# A nanobody against the sheet face of Gp230

The nanobody covers a stretch of β-strands and adjoining loops on Gp230. This surface combines acidic side chains, a patch of valines beside a tryptophan, and an arginine.

Target sequence: MLRIVDEMNNEGTLIIKDEGNKLKFKIEEHNTGEEKTIKLGLKKLKKLYRSIDKYVNYDEIKRDDKDGCSYVLEKNKKFLEVELCVVNYGFVIGELTDSGRQDNWVVITVEDEEMEDILKELERKINELEGDTNEK

Starting nanobody: EVQLQESGGGLVQAGGSLRLSCAASGRTSSIFFMGWFRQAPGKEREFVAEIHWRHGGTYYADSVKGRFTISRDNAKNTVYLQMNSLKPEDTAVYYCAAKDIYNPSYSYWGQGTQVTVSS

Modelled complex:
Amino acid sequence: MLRIVDEMNNEGTLIIKDEGNKLKFKIEEHNTGEEKTIKLGLKKLKKLYRSIDKYVNYDEIKRDDKDGCSYVLEKNKKFLEVELCVVNYGFVIGELTDSGRQDNWVVITVEDEEMEDILKELERKINELEGDTNEK
Amino acid sequence: EVQLQESGGGLVQAGGSLRLSCAASGRTSSIFFMGWFRQAPGKEREFVAEIHWRHGGTYYADSVKGRFTISRDNAKNTVYLQMNSLKPEDTAVYYCAAKDIYNPSYSYWGQGTQVTVSS
């Protein structure tokens, strides 16, 4: 389980936890008591990992602040979005309307060291799931 | 606080085109979405279009899809609404709106600009 606390921009906690063949992402917003969750399997975990890794490991000089640094993953009328081209990285979990519009989200910001911890956790789970798949 | 200023409204013949602009100022670093709404006399304000400020994804009401295009210029903190194939039914006051990343509701609104489409 990985636990990250945002005390700066929108007081809250990001929790990343094993759930079978998936990772569960939860953001708890402290001031409102709101929380949102999304579970991601191997395919979406790999997409999330690659999206973050591209910017964290390329240093700031390679960041593209156009359309290439805000990534959205959708599942079951929920979304997880990562904001990478700002001073603080952002994680957003929310809901999709029937028309597919983003709504009812919570957000936390993370710093460089915390983003590295998230990458390690994603890599750990991806390796676990790919190892299981290969053994079958 | 975010301030929004619309421009580009006016009178246009049916079948014509018009482009609206909305400039944002103030605390613009937290803007997550910008959008356009409209209100005809005696009707409720309705959603027209929105753009995700960070990744550029766009969403449209069914009544305008294929005719209207929302776009952005992040360097100028400006969103545009290109309105083509205008109909008398498009006559309304058009409002620019914004929501920040910390609040999922549109909470910043412009004063509105009148669009009138004549037969």
């Amino acid at each position: 389980m990985l636990r990250i606390v945002d005390e700066m921009n929108n007081e809250g906690t990001l929790i990343i936890k094993d759930e079978g063949n998936k990772l569960k992402f939860k953001i708890e917003e402290h001031n409102t008591g709101e929380e949102k969750t999304i579970k991601l399997g191997l395919k979406k975990l790999k997409k999330l990992y690659r999206s973050i890794d591209k910017y964290v490991n390329y240093d700031e000089i390679k960041r593209d602040d156009k359309d290439g640094c805000s990534y959205v993953l959708e599942k079951n009328k929920k979304f997880l979005e990562v904001e990478l081209c700002v001073v603080n990285y952002g994680f957003v979990i929310g809901e999709l309307t029937d028309s597919g519009r983003q709504d009812n989200w919570v957000v936390i910001t993370v710093e460089d060291e915390e983003m590295e911890d998230i990458l390690k956790e994603l890599e750990r789970k991806i390796n676990e799931l790919e190892g299981d798949t290969n053994e079958k | 606080e975010v301030q929004l200023q619309e421009s580009g409204g006016g009178l246009v013949q049916a079948g014509g085109s018009l482009r609206l602009s909305c400039a944002a100022s103030g605390r613009t670093s937290s803007i997550f979405f910008m959008g356009w709404f409209r209100q005809a006399p005696g009707k409720e304000r309705e959603f027209v279009a929105e753009i995700h400020w960070r990744h550029g994804g766009t969403y449209y009401a069914d009544s305008v899809k294929g005719r209207f295009t929302i776009s952005r210029d992040n360097a100028k903190n400006t969103v545009y609404l290109q309105m083509n194939s205008l109909k008398p039914e498009d006559t309304a006051v058009y409002y620019c709106a914004a929501k920040d990343i910390y609040n999922p509701s549109y909470s910043y609104w412009g004063q509105g600009t009148q669009v009138t489409v004549s037969s």

All structures and binding outcomes here come from computation, not experiment. Residues are numbered sequentially along each chain, without an antibody numbering scheme. Every mutation is in the binder, and each trial is compared with the parent sequence, the best design up to that point.

## The three CDR loops on the sheet

Trial 1 changes histidine 52 to asparagine and histidine 55 to asparagine in CDR2, and lysine 99 to isoleucine in CDR3. His52 hydrogen-bonds to target Glu81, His55 makes only glancing contacts, and Lys99 lies against target Trp105. Predicted affinity is lower. The variant has no reliable placement, and the cost cannot be assigned to any one mutation.

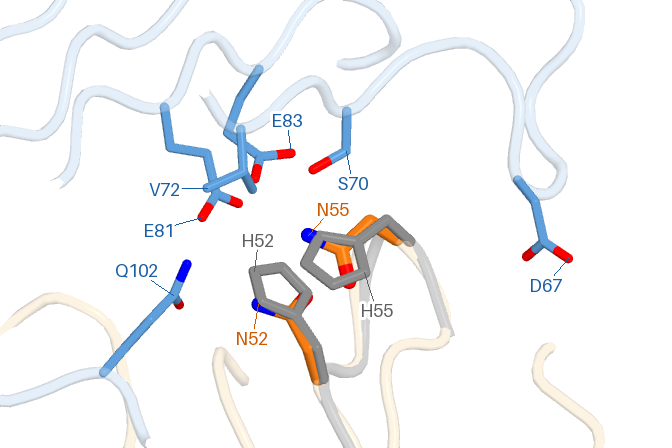
Histidines 52 and 55 to asparagine, overlaid on the parent pose near target Asp67, Glu81 and Gln102, with old side chains gray, new ones orange and target residues blue. Each close-up shows one of several predicted models, with close polar atoms joined by dashes; the description keeps to bonds found in a majority of the models.

Trial 2 combines phenylalanine 33 to leucine in CDR1 with asparagine 103 to serine in CDR3. Phe33 rests against target Gln102 and Trp105, while Asn103 only grazes that tryptophan. The result is a far poorer predicted binder, with an uncertain pose. Losing the broad aromatic ring is a plausible cause, though this pair cannot establish it.

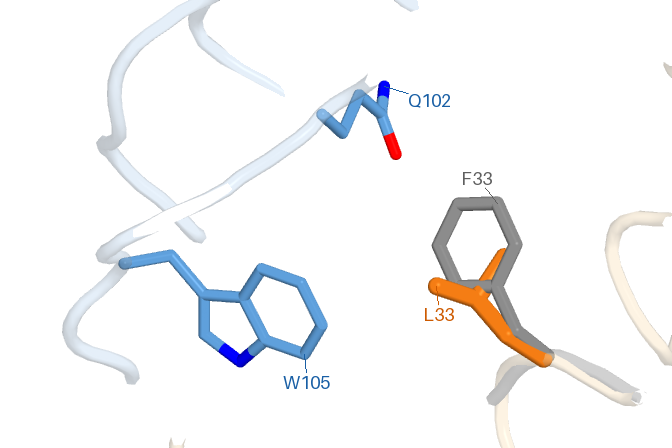
Phenylalanine 33 to leucine, overlaid on the parent pose beside target Gln102 and Trp105.

Trial 3 changes tyrosine 102 to isoleucine in CDR3, where the ring meets target Asn9, Asn10 and Val107. Predicted affinity is much lower, and no dependable complex emerges. A shorter, branched side chain may fail to span this partly polar edge or to support the loop's shape.

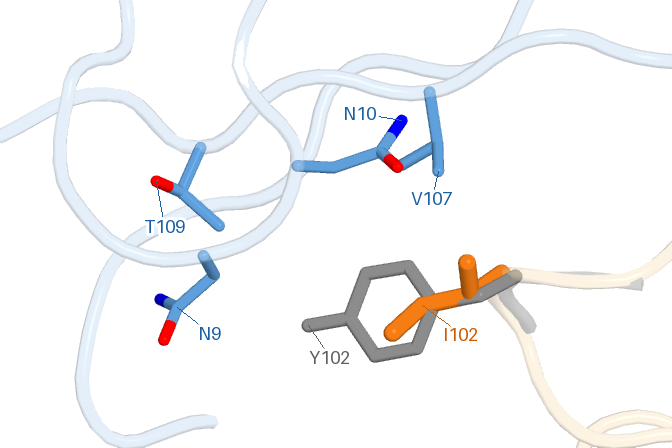
Tyrosine 102 to isoleucine near target Asn9, Asn10 and Val107.

## Around target Glu81, Glu83 and Trp105

Trial 4 pairs phenylalanine 32 to methionine in CDR1 with proline 104 to serine in CDR3. Phe32 touches target Glu81, Glu83, Val92 and Trp105, and Pro104 also meets Trp105. This is a better predicted binder, and both mutations are kept. Met32 retains only the tryptophan contact, while Ser104 touches target Asn104 as well as Trp105. Added flexibility may let the loops settle, but neither mutation can be credited alone.

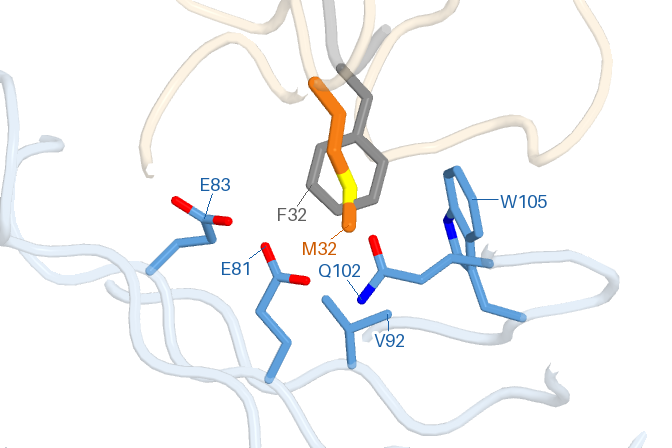
Phenylalanine 32 to methionine among target Glu81, Glu83, Val92 and Trp105.

Trial 5 makes two CDR3 mutations, lysine 99 to arginine and isoleucine 101 to arginine. Lys99 sits against target Trp105, close to the like charge of target Arg101. Ile101 contacts target Glu83, Val92 and Val107, and its backbone hydrogen-bonds to Trp105. Predicted affinity is far lower, with no trustworthy pose. The first mutation preserves a charge, whereas the second brings one to a greasy patch and is the likelier problem.

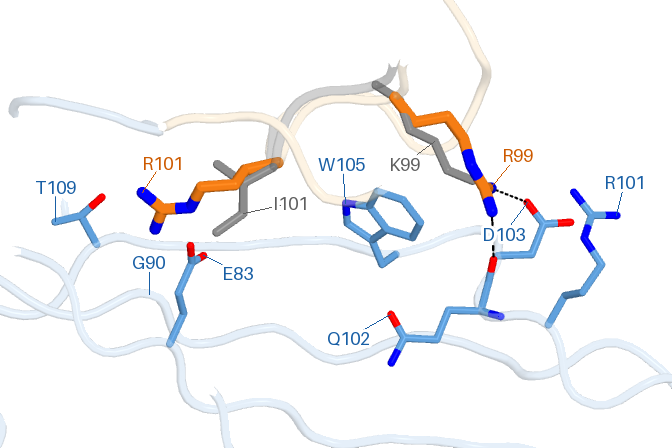
Lysine 99 and isoleucine 101 to arginine near target Glu83, Arg101, Asp103 and Trp105.

Trial 6 changes histidine 52 to lysine, replacing the ring that hydrogen-bonds to target Glu81. The variant is a poorer predicted binder. Lys52 forms a salt bridge with target Glu81 and a hydrogen bond to Gln102, so the contacts do not explain the decline.

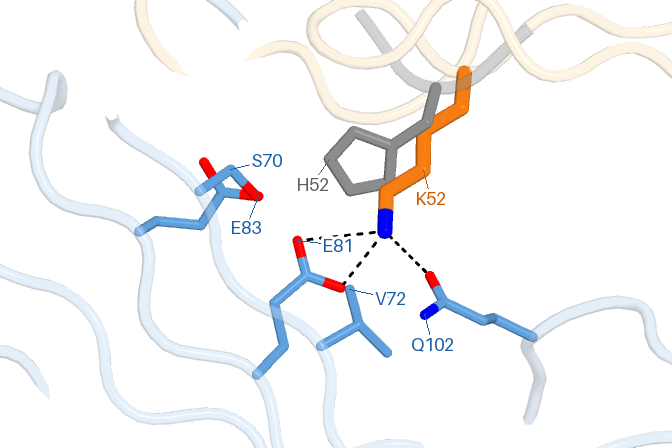
Histidine 52 to lysine near target Glu81 and Gln102.

## The CDR2 rim and the base of CDR3

Trial 7 changes glycine 57 to arginine at a CDR2 position with no steady target contact. Predicted affinity is higher, and this becomes the parent sequence. Arg57 forms a salt bridge with target Glu74. Binder His55 also gains a hydrogen bond to target Gln102, and binder Tyr59 gains one to the backbone of target Gly100. The long, positive side chain probably helps by reaching an acid that glycine cannot.

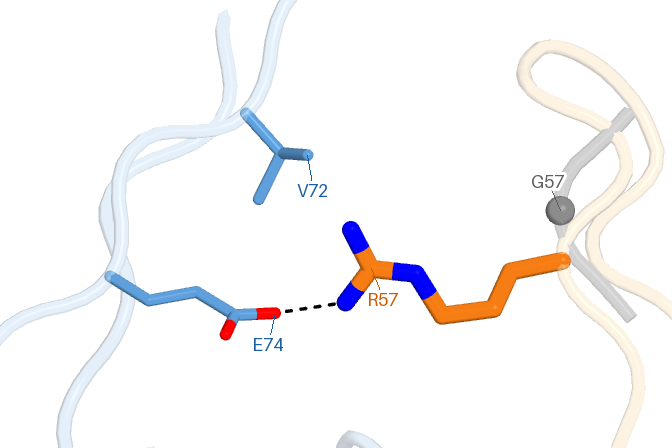
Glycine 57 to arginine beside target Val72 and Glu74.

In trial 8, lysine 99 to arginine is made alone, at the position flanked by target Trp105 and Arg101. It gives a better predicted binder and is carried forward. Arg99 keeps both neighbours, adding a salt bridge to target Asp103 and a hydrogen bond to the backbone of target Gln102. Elsewhere, binder Arg54 gains a salt bridge to target Asp65. Arginine's broad guanidinium group can serve several partners at once, which likely outweighs the nearby positive charge.

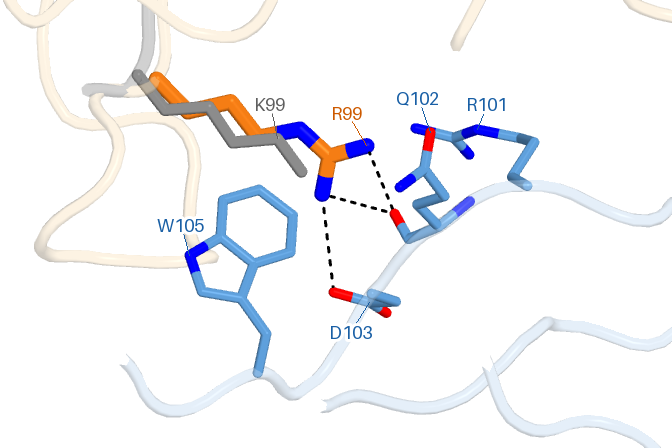
Lysine 99 to arginine among target Arg101, Gln102, Asp103 and Trp105.

Trial 9 takes isoleucine 101 to arginine alone, replacing the side chain that covers target Val92 and Val107. Predicted affinity is much lower. The arginine keeps the backbone hydrogen bond and forms a salt bridge with target Glu83, but gives up both valines. Binder His52 also loses its packing against target Glu81, and binder Arg54 its bridge to Asp65. Nonpolar coverage appears to matter more here than an ion pair, which could also account for trial 5.

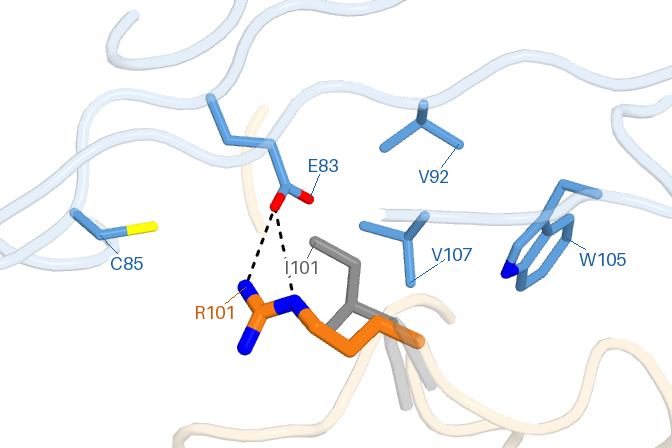
Isoleucine 101 to arginine near target Glu83, Val92 and Val107.

## CDR2 and the flanking loop positions

Trial 10 alters CDR2 with glutamate 50 to asparagine, arginine 54 to isoleucine and tyrosine 59 to tryptophan. Glu50 pairs with target Arg101, and Arg54 with target Asp65 and Glu83. Tyr59 lies along target Gly100 and Arg101, hydrogen-bonding to the glycine backbone. A far poorer predicted binder results, and its position is unresolved. Removing the salt-bridging charges and the tyrosine hydroxyl could each contribute.

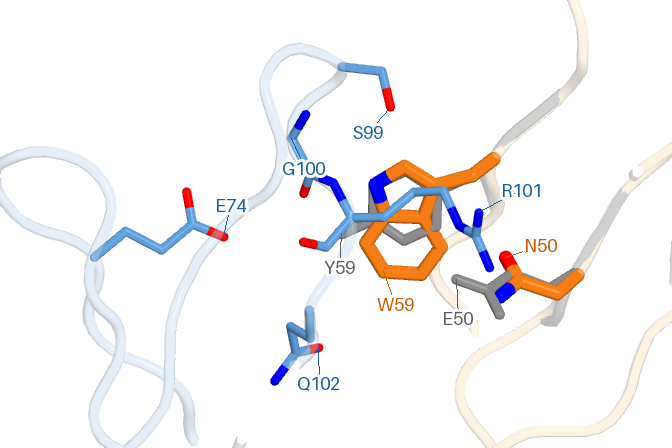
Glutamate 50 to asparagine and tyrosine 59 to tryptophan, overlaid on the parent pose near target Gly100 and Arg101.

Trial 11 combines methionine 34 to valine in CDR1, histidine 52 to lysine in CDR2 and serine 107 to threonine in CDR3. Only His52 has a steady target contact, with Glu81. Predicted affinity is higher, and all three mutations enter the parent sequence.

Lys52 again engages target Glu81 and Gln102, while Val34 and Thr107 make no steady contact. Binder Met32 now reaches target Glu81 and Glu83. Binder Arg54 trades its bridge to target Asp65 for a hydrogen bond to the Lys66 backbone, and binder His55 loses its bond to target Gln102. Given trial 6, the lysine may depend on its background, or the other two mutations may supply the gain indirectly.

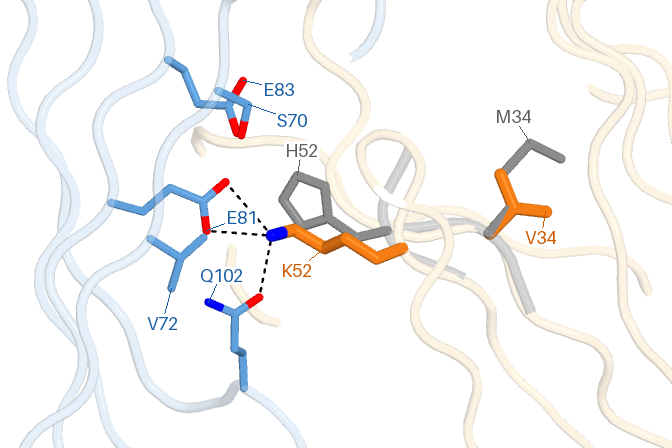
Histidine 52 to lysine and methionine 34 to valine, with target Glu81, Glu83 and Gln102.

Trial 12 changes serine 29 to tyrosine in CDR1 and aspartate 100 to tryptophan in CDR3. Ser29 brushes target Cys85 and Val86, and Asp100 brushes target Trp105. Predicted affinity is far lower, with no convincing docked arrangement. The old contacts explain little, though either large ring could crowd the interface or distort its loop.

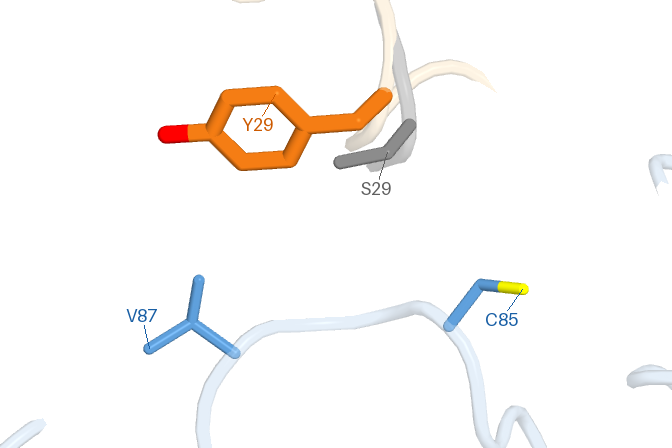
Serine 29 to tyrosine, overlaid on the parent pose near target Cys85 and Val87.

## Around target Arg101, Trp105 and Val107

Trial 13 isolates glutamate 50 to asparagine, at the salt bridge with target Arg101. The variant is a much poorer predicted binder and cannot be placed reliably. A shorter, neutral amide cannot offset that arginine's charge, which may matter especially with binder Arg99 nearby. This loss could by itself explain trial 10.

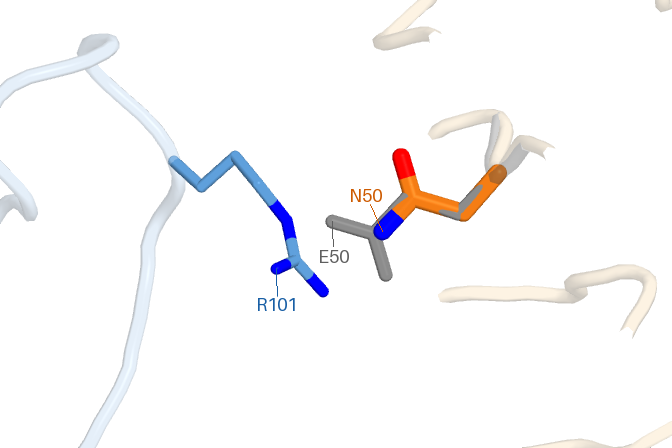
Glutamate 50 to asparagine, overlaid on the parent pose beside target Arg101.

Trial 14 changes arginine 99 to tyrosine, replacing the side chain that engages target Gln102, Asp103 and Trp105. Predicted affinity is much lower, and the binding geometry becomes uncertain. Tyrosine removes the like charge near target Arg101 but cannot form a salt bridge with Asp103. The site seems to prefer a long, flexible cation.

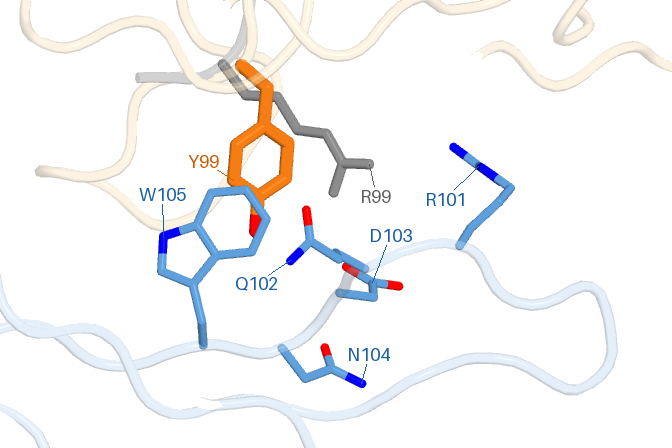
Arginine 99 to tyrosine, overlaid on the parent pose near target Arg101, Asp103 and Trp105.

Trial 15 changes methionine 32 to asparagine, where the side chain lies against target Glu81, Glu83 and Trp105. This yields a far poorer predicted binder without a well-defined pose. Phenylalanine and methionine both offer nonpolar bulk to the tryptophan, which a short polar amide probably cannot replace.

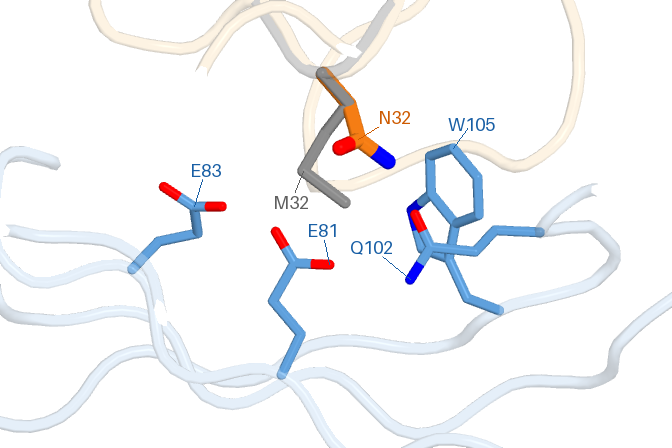
Methionine 32 to asparagine, overlaid on the parent pose near target Glu81, Glu83 and Trp105.

Trial 16 makes phenylalanine 33 to leucine alone, at the contact with target Gln102 and Trp105. Predicted affinity is far lower, and no reliable complex forms in the model. Leucine is still hydrophobic, so the ring's size and flat shape likely matter, consistent with trial 2.

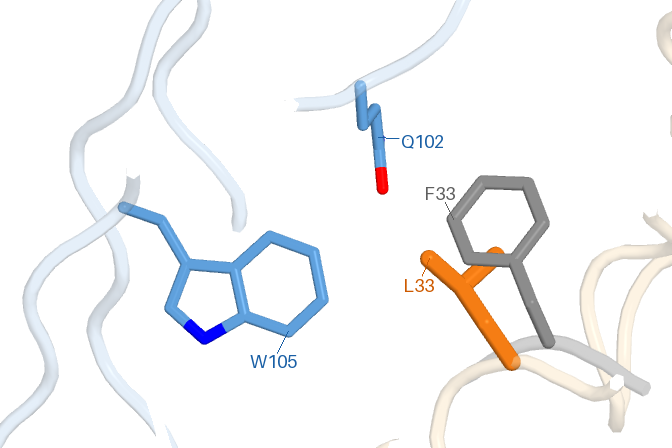
Phenylalanine 33 to leucine beside target Gln102 and Trp105.

Trial 17 pairs tyrosine 102 to isoleucine with asparagine 103 to glycine. Tyr102 now only skims the target, including Asn9, Val87 and Val107, and Asn103 skims target Trp105. The variant is a much poorer predicted binder, with its placement in doubt. Such light contacts do not explain the loss. Together with trial 3, it suggests that the tyrosine helps shape CDR3, although the glycine may contribute too.

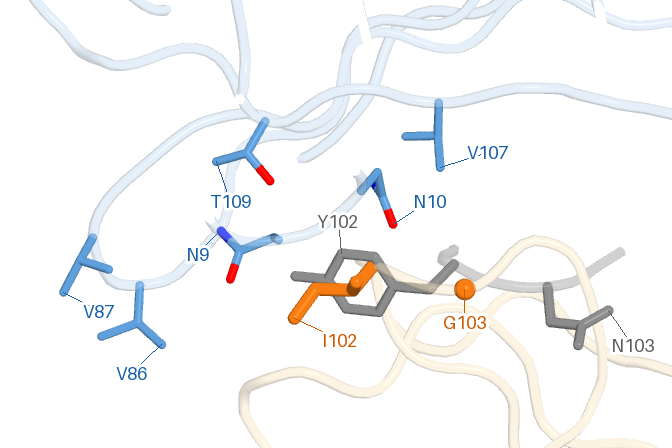
Tyrosine 102 to isoleucine and asparagine 103 to glycine near target Asn9, Val87 and Val107.

## The whole interface

The best design comes from trial 11 and carries Met32, Val34, Lys52, Arg57, Arg99, Ser104 and Thr107. Its predicted affinity is far higher than that of the starting nanobody, and its interface is modelled with confidence.

Final sequence: EVQLQESGGGLVQAGGSLRLSCAASGRTSSIMFVGWFRQAPGKEREFVAEIKWRHGRTYYADSVKGRFTISRDNAKNTVYLQMNSLKPEDTAVYYCAARDIYNSSYTYWGQGTQVTVSS

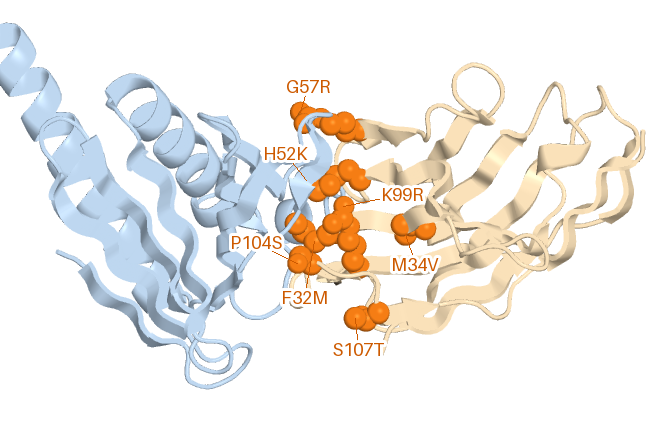
The final complex, with the target pale blue, the binder pale orange and side chains that differ from the start as orange spheres.

The predictions favor nonpolar cover over target Trp105, Val92 and Val107. On the binder, that means an aromatic ring at 33, isoleucine at 101 and a sizeable hydrophobic residue such as methionine at 32. Binder Tyr102 is worth retaining despite its light contacts.

Around this patch, they favor matched charges: binder Glu50 for target Arg101, binder Arg57 for target Glu74, and binder Arg99 for target Asp103. Binder Lys52 and Arg54 pair with target Glu81 and Glu83, but the lysine appears in an improved design only alongside other mutations, and Arg54 is never varied alone.

The changes to avoid on the binder are neutralizing 50 or 99, shrinking the side chains at 32, 33 or 102, and adding large rings at 29 and 100 together. Above all, the predictions favor adding a salt bridge from an unused position such as 57 over gaining one at the expense of hydrophobic contact, as at 101.